Side chains at the interface of a nanobody and a TfoX/Sxy protein

The nanobody in this post covers a surface of helices, strands and loops, where greasy side chains lie among charged ones. That surface belongs to our target, a TfoX/Sxy family protein from Xanthomonadaceae. All the structures and binding outcomes here come from computation, not measurement.

Target sequence: MSADLIGHLRDLFAPMGTLTARAMFGGHGLYLDGLLVGVFIEDALYLKVDAHTQPDFEAAGCAPYVYGLTDKPLTMSYWSVPEDAMDSPQAMQPWARRAIEAALRKPVKKPAARKPRGRTR

Starting nanobody: EVQLVESGGGLVQAGGSLRLSCAASGFTVSDYLQGWYRQAPGKQRVVVASIFNADLTVYPDSVKGRFTISRDNAKNTVYLQMNSLKPEDTAVYYCAKYSTLDGLADHWGQGTQVTVSS

Computed backbone of the complex, before any changes:
């Protein structure tokens, strides 16, 4: 069931790039050409959102994924998509583009002059 | 060994143009997400252009219409054409490669300074 849905997601994103899924905290991280653009958790797609794009998701009736322990819940910067976005690549594209833009706006860490010996990546 | 070598930076007057180049070795540029980033003093490093392997390009509003990312696969080189430059474009510009496995920019060039005078 999840593999069929992830296969569908690959098809929806194909005009923009290669979507890959990697196991991640109770679900899958979704990477477009290596950029983390969303998560697939509990058989549902959530896309990366930031302050610039959040009003569009709110206006479409989307909601954030809420993750956390019962005593310390966390709100992730990932939001549901409208149901019709799952219908075709054309319907997905404006939401995917917003997720790409939000993901790219996140500041990246500067590379250290030399990486520590750890395996923290 | 993966290497990225930026060139083309310099001093230019406001309204002018520069073309940055990023010569890549050790990987094929069309197989990975490539990006141009900039960092002004005391600021975080932020993206100014990205190109995906399906040739989708993405720009922040601050440079949209003025900056164009492109690549020449035969030369294994990524370019940033910067037009209508403004003093606020002054920064060190970096070229970066993303890993499809880790979701991170995993290799960077050393940077090239762009200074836009008024």
């Amino acid at each position: 069931m999840s593999a069929d849905l992830i296969g569908h997601l690959r098809d929806l994103f194909a005009p923009m790039g290669t979507l890959t899924a990697r196991a991640m905290f109770g679900g899958h991280g979704l990477y477009l050409d290596g950029l983390l653009v969303g998560v697939f958790i509990e058989d549902a797609l959530y896309l990366k959102v930031d302050a610039h794009t959040q009003p569009d998701f709110e206006a479409a009736g989307c909601a954030p994924y809420v993750y956390g322990l019962t005593d310390k819940p966390l709100t992730m910067s990932y939001w549901s998509v409208p149901e019709d976005a799952m219908d075709s690549p054309q319907a997905m594209q404006p939401w995917a583009r917003r997720a790409i833009e939000a993901a790219l706006r996140k500041p990246v860490k500067k590379p250290a002059a030399r990486k520590p010996r750890g395996r923290t990546r | 060994e993966v290497q990225l070598v930026e060139s083309g930076g310099g001093l230019v007057q406001a309204g002018g143009s520069l073309r940055l180049s990023c010569a890549a070795s050790g990987f094929t540029v069309s197989d990975y997400l490539q990006g141009w980033y900039r960092q002004a003093p005391g600021k975080q490093r932020v993206v100014v252009a990205s190109i995906f392997n399906a040739d989708l390009t993405v720009y922040p509003d601050s440079v949209k219409g003025r900056f164009t990312i492109s690549r020449d696969n035969a030369k294994n080189t990524v370019y940033l054409q910067m037009n209508s430059l403004k003093p606020e474009d002054t920064a060190v510009y970096y070229c970066a490669k993303y890993s499809t496995l880790d979701g991170l920019a995993d290799h960077w060039g050393q940077g090239t300074q762009v200074t836009v005078s008024s």

Numbering runs sequentially along each chain, without an antibody scheme. Each mutant is built on, and compared with, the best design so far, and its substitutions carry forward only if it ranks better.

Q: Binder Val58, in CDR2, rests against Ile100 and Leu104 on a target helix. What does V58E do?

A: It is predicted to destabilize the complex. No reliable pose emerges, but a carboxylate probably fares poorly against two hydrocarbon side chains.

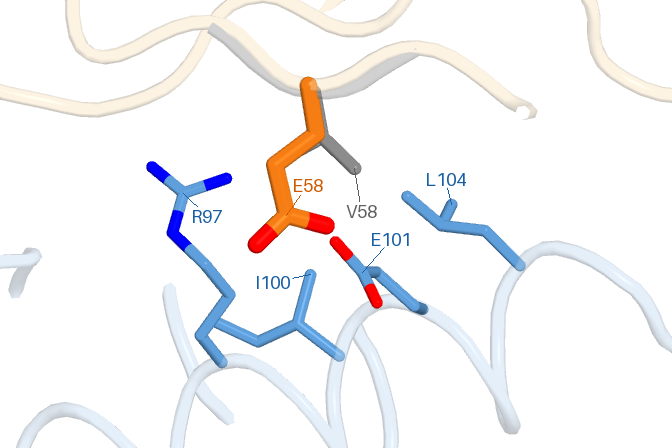
V58E laid onto the earlier pose, with the old side chain gray, the new one orange, and target Arg97, Ile100, Glu101 and Leu104 blue. Only one of the repeated predictions is pictured each time, with dashes for its possible hydrogen bonds; the text counts only contacts that most of the models share.

Q: In CDR3, binder Leu101 grazes target Arg22. How does L101Y fare?

A: It ranks about the same. The tyrosine brushes target Arg22, Tyr31 and Arg117, apparently too lightly to matter, and binder Asn53 adds a hydrogen bond to target Thr18.

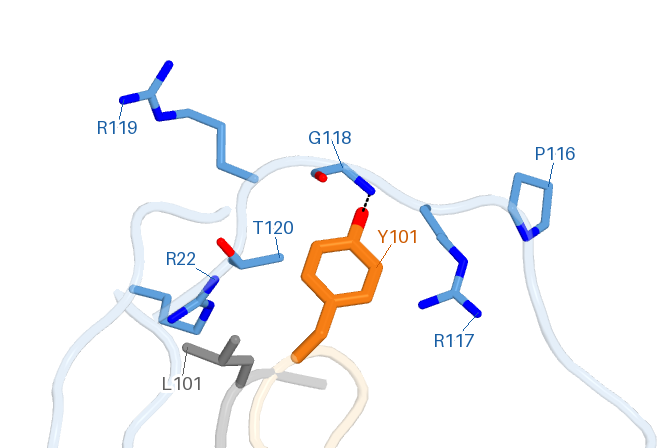
L101Y with target Arg22 and Pro116 through Thr120.

Q: Binder Phe52, in CDR2, nestles among target Leu32, Asp33, Leu35 and Ile100. What about F52W?

A: The predicted loss is large. The mutant cannot be placed with confidence, perhaps because the double ring is too big for this niche.

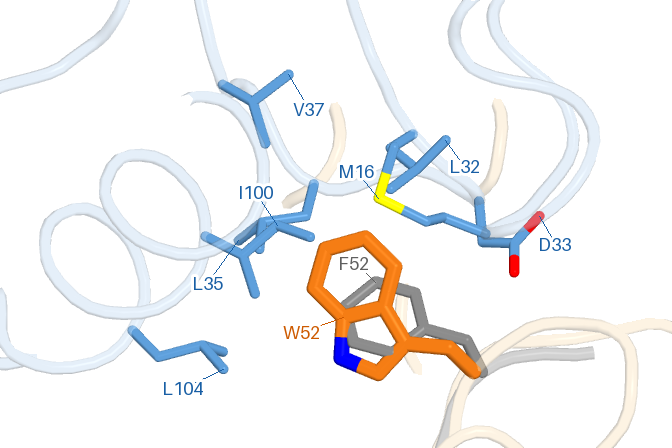
F52W laid onto the earlier pose, with target Leu32, Asp33, Leu35 and Ile100.

Q: Binder Leu56, also in CDR2, leans on target Met16. What follows from L56P?

A: This mutant ranks far worse and has no dependable pose. Proline has little reach and constrains the backbone, so it may both lose the contact and distort CDR2.

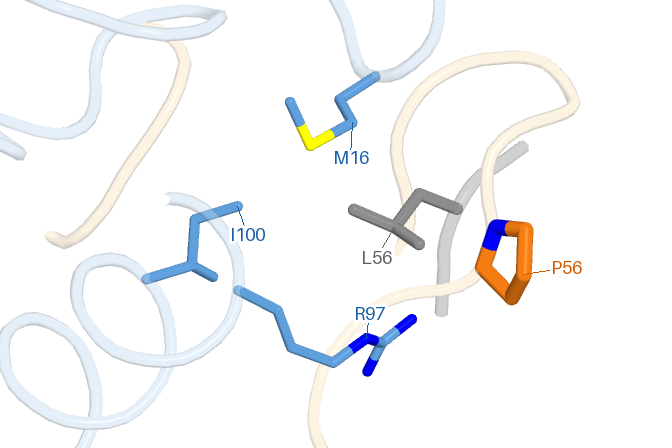
L56P laid onto the earlier pose, with target Met16, Arg97 and Ile100.

Q: What if that same leucine against target Met16 undergoes L56F?

A: The predicted gain is large, making this the best design so far. Phenylalanine keeps Met16 and also reaches target Gln93, Arg97 and Ile100. Its broad ring probably bridges these helical residues, covering the carbon-rich stems of even the polar ones.

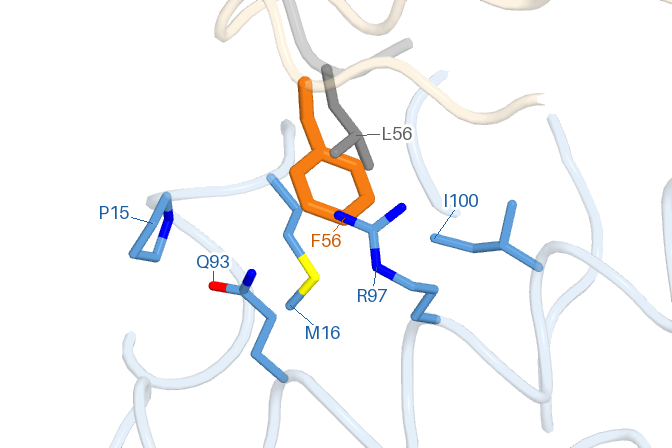
L56F with target Met16, Gln93, Arg97 and Ile100.

Q: With L56F in place, binder Val58 contacts target Ile100. How does V58Y compare?

A: It is predicted to be highly damaging. Tyrosine lies against target Glu101 and Leu104 instead. Binder Phe56 loses target Gln93, and binder Thr57 loses a backbone hydrogen bond to target Arg97, suggesting that the bulky ring displaces its neighbors.

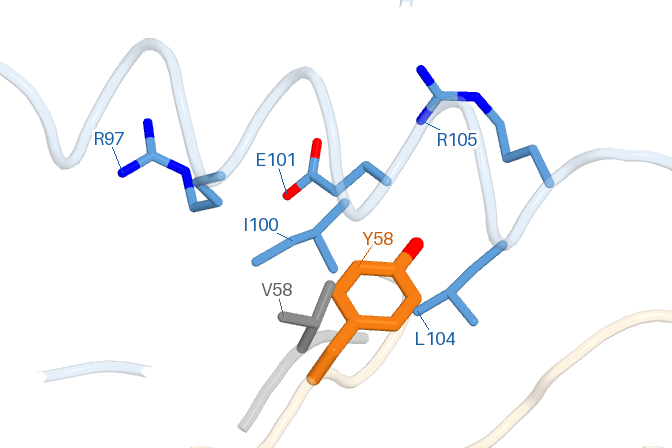
V58Y with target Arg97, Ile100, Glu101 and Leu104.

Q: Binder Phe56 touches target Met16, Gln93, Arg97 and Ile100. What does F56M change?

A: The predicted effect is negative. Methionine retains only Met16 and Arg97, so a flexible greasy chain seems to cover this patch less well than a flat ring.

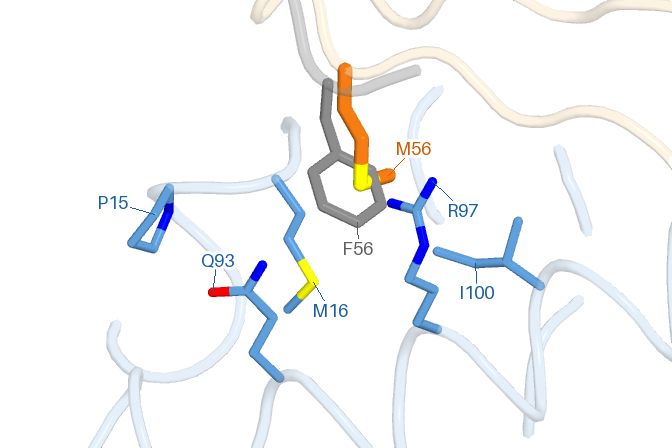
F56M with target Met16, Gln93, Arg97 and Ile100.

Q: Binder Gly103, in CDR3, forms a backbone-to-backbone hydrogen bond with target Gly34. What happens with G103W?

A: It is predicted to destabilize the complex greatly. Tryptophan meets target Leu36, but the Gly34 bond disappears, as do the backbone hydrogen bonds from binder Thr100 and Leu101 to target Arg22. Glycine, having no side chain, probably lets the loop lie close enough to make them.

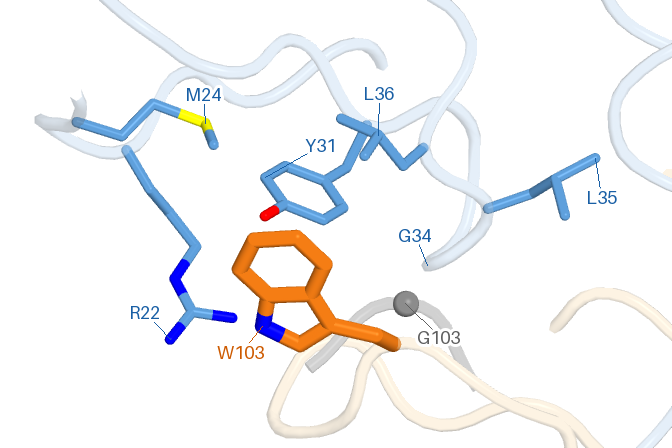
G103W with target Arg22, Gly34 and Leu36.

Q: Also in CDR3, binder Tyr98 sits on target Leu35 and Leu104, while binder Ala105 has no lasting contact. How does Y98W/A105I do?

A: The pair is predicted to be advantageous, and both are kept. Tryptophan touches the same leucines, perhaps covering them more fully, and isoleucine just reaches target Val108. Because they change together, neither can be credited alone.

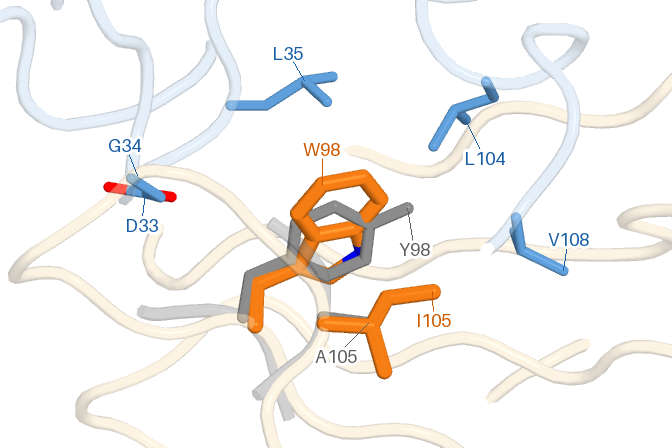
Y98W/A105I with target Leu35, Leu104 and Val108.

Q: In CDR1, binder Leu33 presses against target Leu35. What is the effect of L33N?

A: There is a large predicted loss. The pose becomes uncertain, plausibly because a polar amide cannot replace the greasy contact between two leucines.

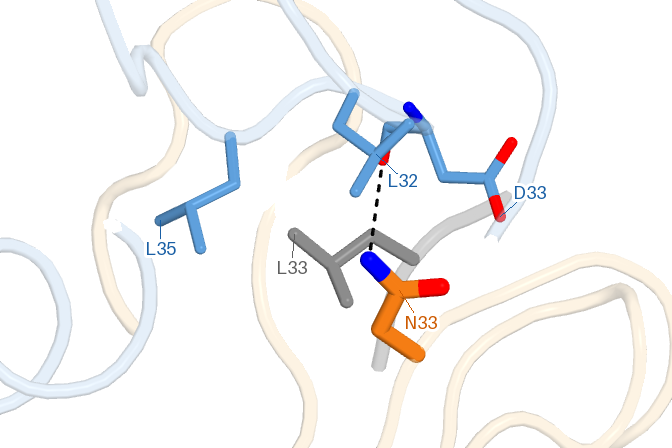
L33N with target Leu32, Asp33 and Leu35.

Q: Binder Asn53, in CDR2, lies against target Asp33, making side-chain and backbone hydrogen bonds to it. What about N53D?

A: It ranks far worse. The nanobody shifts, and the new aspartate forms a salt bridge with target Lys48 and a hydrogen bond to target Tyr78. Repulsion from the negatively charged Asp33 of the target is a likely cause.

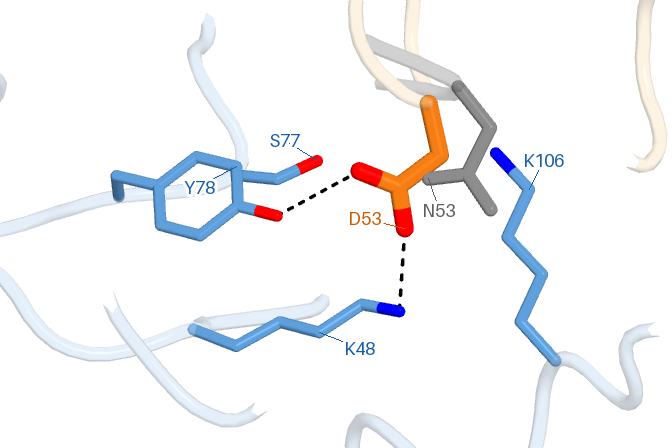
N53D with the old binder laid onto the new pose, beside target Lys48 and Tyr78.

Q: Binder Ala54, in CDR2, contacts target Met16, and binder Trp98 covers target Leu35 and Leu104. Where does A54I/W98V land?

A: The predicted effect is strongly negative, with no trustworthy pose. Isoleucine may crowd Met16, valine may fall short of the leucines, or both.

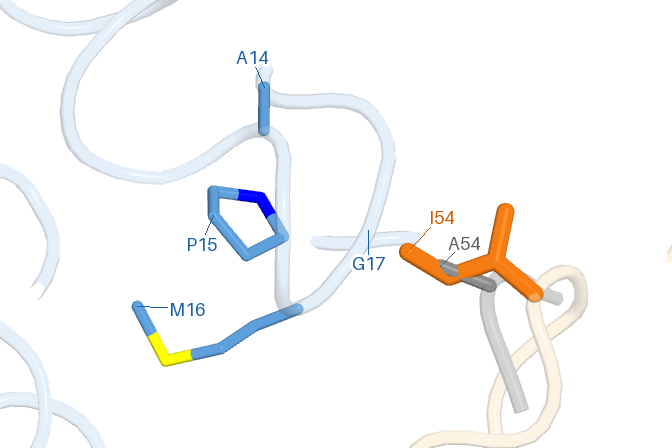
A54I with target Ala14, Pro15, Met16 and Gly17.

Q: Binder Ser50, in CDR2, skims target Leu104. What does S50A do?

A: It is predicted to be tolerated, with no real change, so serine stays. Alanine makes the same faint contact, and binder Val58 picks up target Leu104. The hydroxyl seems to matter little.

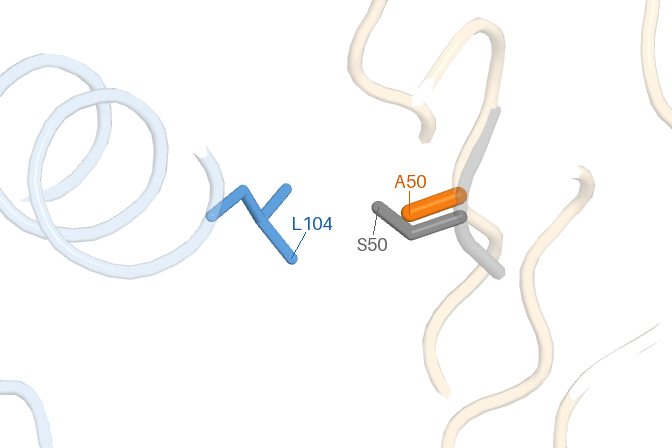
S50A with target Leu104.

Q: Binder Leu33 touches target Leu35, and binder Thr57 in CDR2 has its backbone hydrogen bond to target Arg97. How does L33R/T57D fare?

A: The pair is predicted to be very damaging and yields no convincing pose. Arginine against a leucine would fit the trouble seen with L33N, but the aspartate could contribute too.

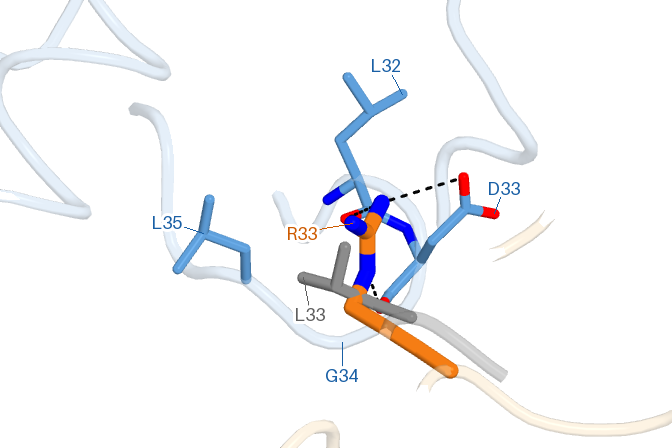
L33R with target Leu32, Asp33, Gly34 and Leu35.

Q: Binder Leu101 now holds target Arg22 through a backbone hydrogen bond. What comes of L101F?

A: The predicted effect is neutral, and leucine remains. The bond persists with phenylalanine, presumably because it does not depend on this side chain.

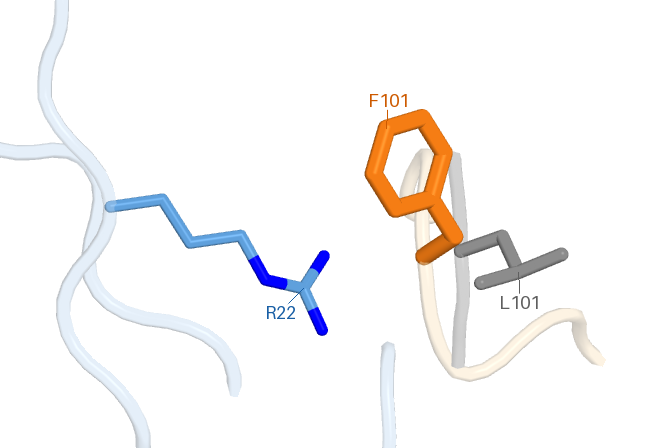
L101F with target Arg22.

Q: And L101Y in the current background, starting from that same bond to target Arg22?

A: Again the ranking hardly moves, and the substitution is left behind. Tyrosine preserves the bond, and its ring and hydroxyl appear to add nothing.

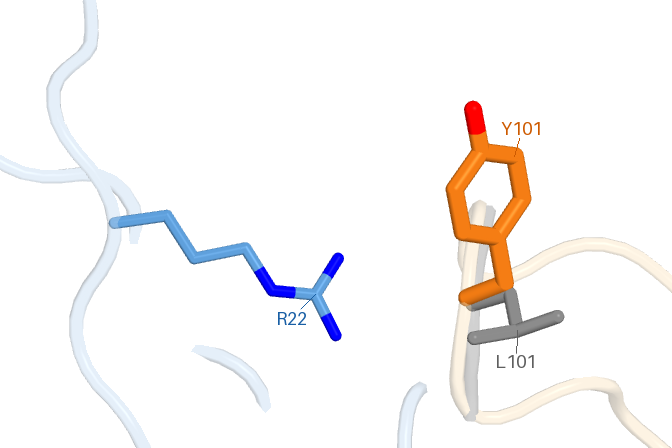
L101Y with target Arg22.

Q: Binder Thr57 has a backbone bond to target Arg97, and binder Ile105 lightly touches target Val108. What does T57D/I105N bring?

A: It brings a large predicted loss. Both contacts survive, so they do not explain the result. T57D appears in two poorly ranked pairs, but its own effect is not isolated.

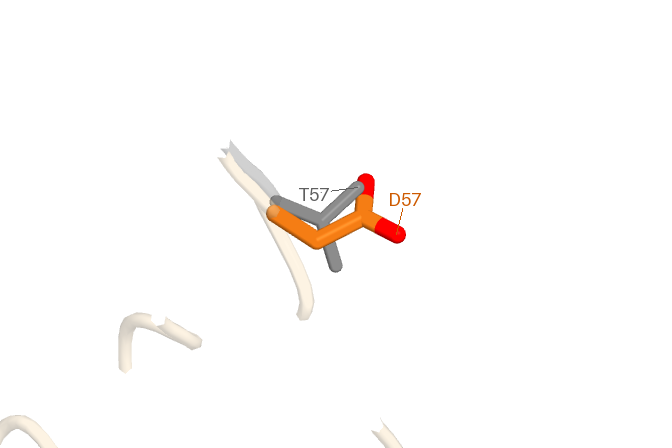
T57D, with no target residue near enough to draw.

Q: Binder Asn53 is still hydrogen bonded to target Asp33. What happens with N53K?

A: It is predicted to stabilize the complex and is kept. Lysine retains the packing and backbone bond with target Asp33, while its side-chain hydrogen bond goes to target Thr18. In the binder framework, Lys64 gains a salt bridge with target Glu101. Positive charge probably suits this acidic spot, consistent with N53D, although the new lysine shows no salt bridge itself.

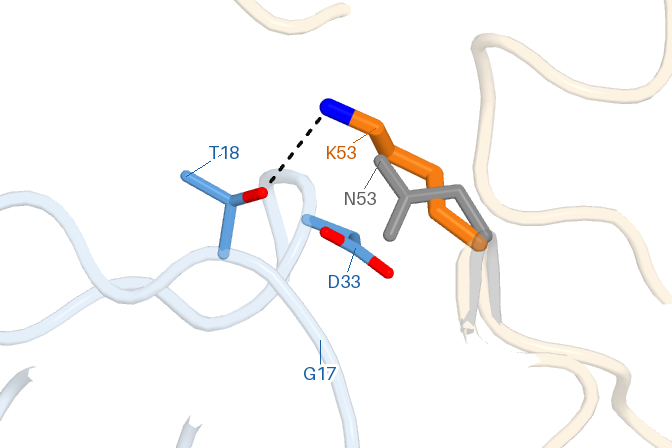
N53K with target Gly17, Thr18 and Asp33.

The best design overall carries N53K/L56F/Y98W/A105I. It ranks far better than the start, and its interface is predicted with confidence.

Final nanobody: EVQLVESGGGLVQAGGSLRLSCAASGFTVSDYLQGWYRQAPGKQRVVVASIFKADFTVYPDSVKGRFTISRDNAKNTVYLQMNSLKPEDTAVYYCAKWSTLDGLIDHWGQGTQVTVSS

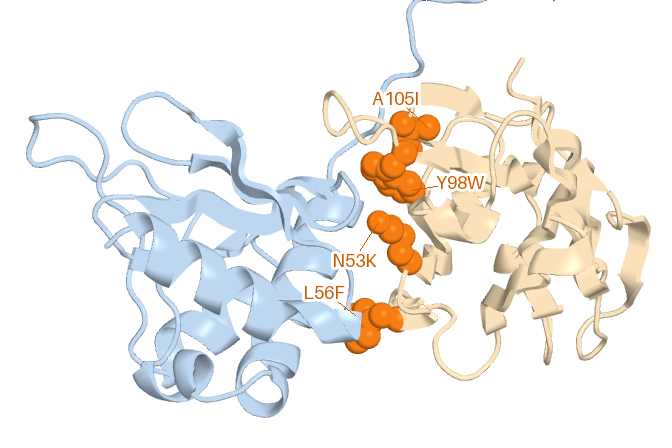
The final complex, with the target pale blue, the binder pale orange, and side chains that differ from the start as orange spheres.

So what does this target want? The predictions favor a closely fitted hydrophobic center, largely supplied by CDR2. Binder Phe52 sits among target Leu32, Leu35 and Ile100, binder Phe56 spans from target Met16 to the helix bearing Arg97, and a compact binder Val58 rests on that helix. Target Leu35 favors greasy company at binder position 33, and binder Trp98, which covers target Leu35 and Leu104, is favored in combination with binder Ile105.

Around that center, the predictions favor lysine at binder position 53, beside target Thr18 and Asp33, and glycine at binder position 103, which seems to preserve the backbone bonds between CDR3 and target Arg22. Binder positions 50 and 101 tolerate the substitutions tried.

The predicted hazards in the binder are larger rings at 52 or added bulk at 58 and 103, proline or methionine at 56, acidic side chains at 53 and 58, and a polar one at 33. The pairs A54I/W98V, L33R/T57D and T57D/I105N are also disfavored, though the blame within each remains unassigned.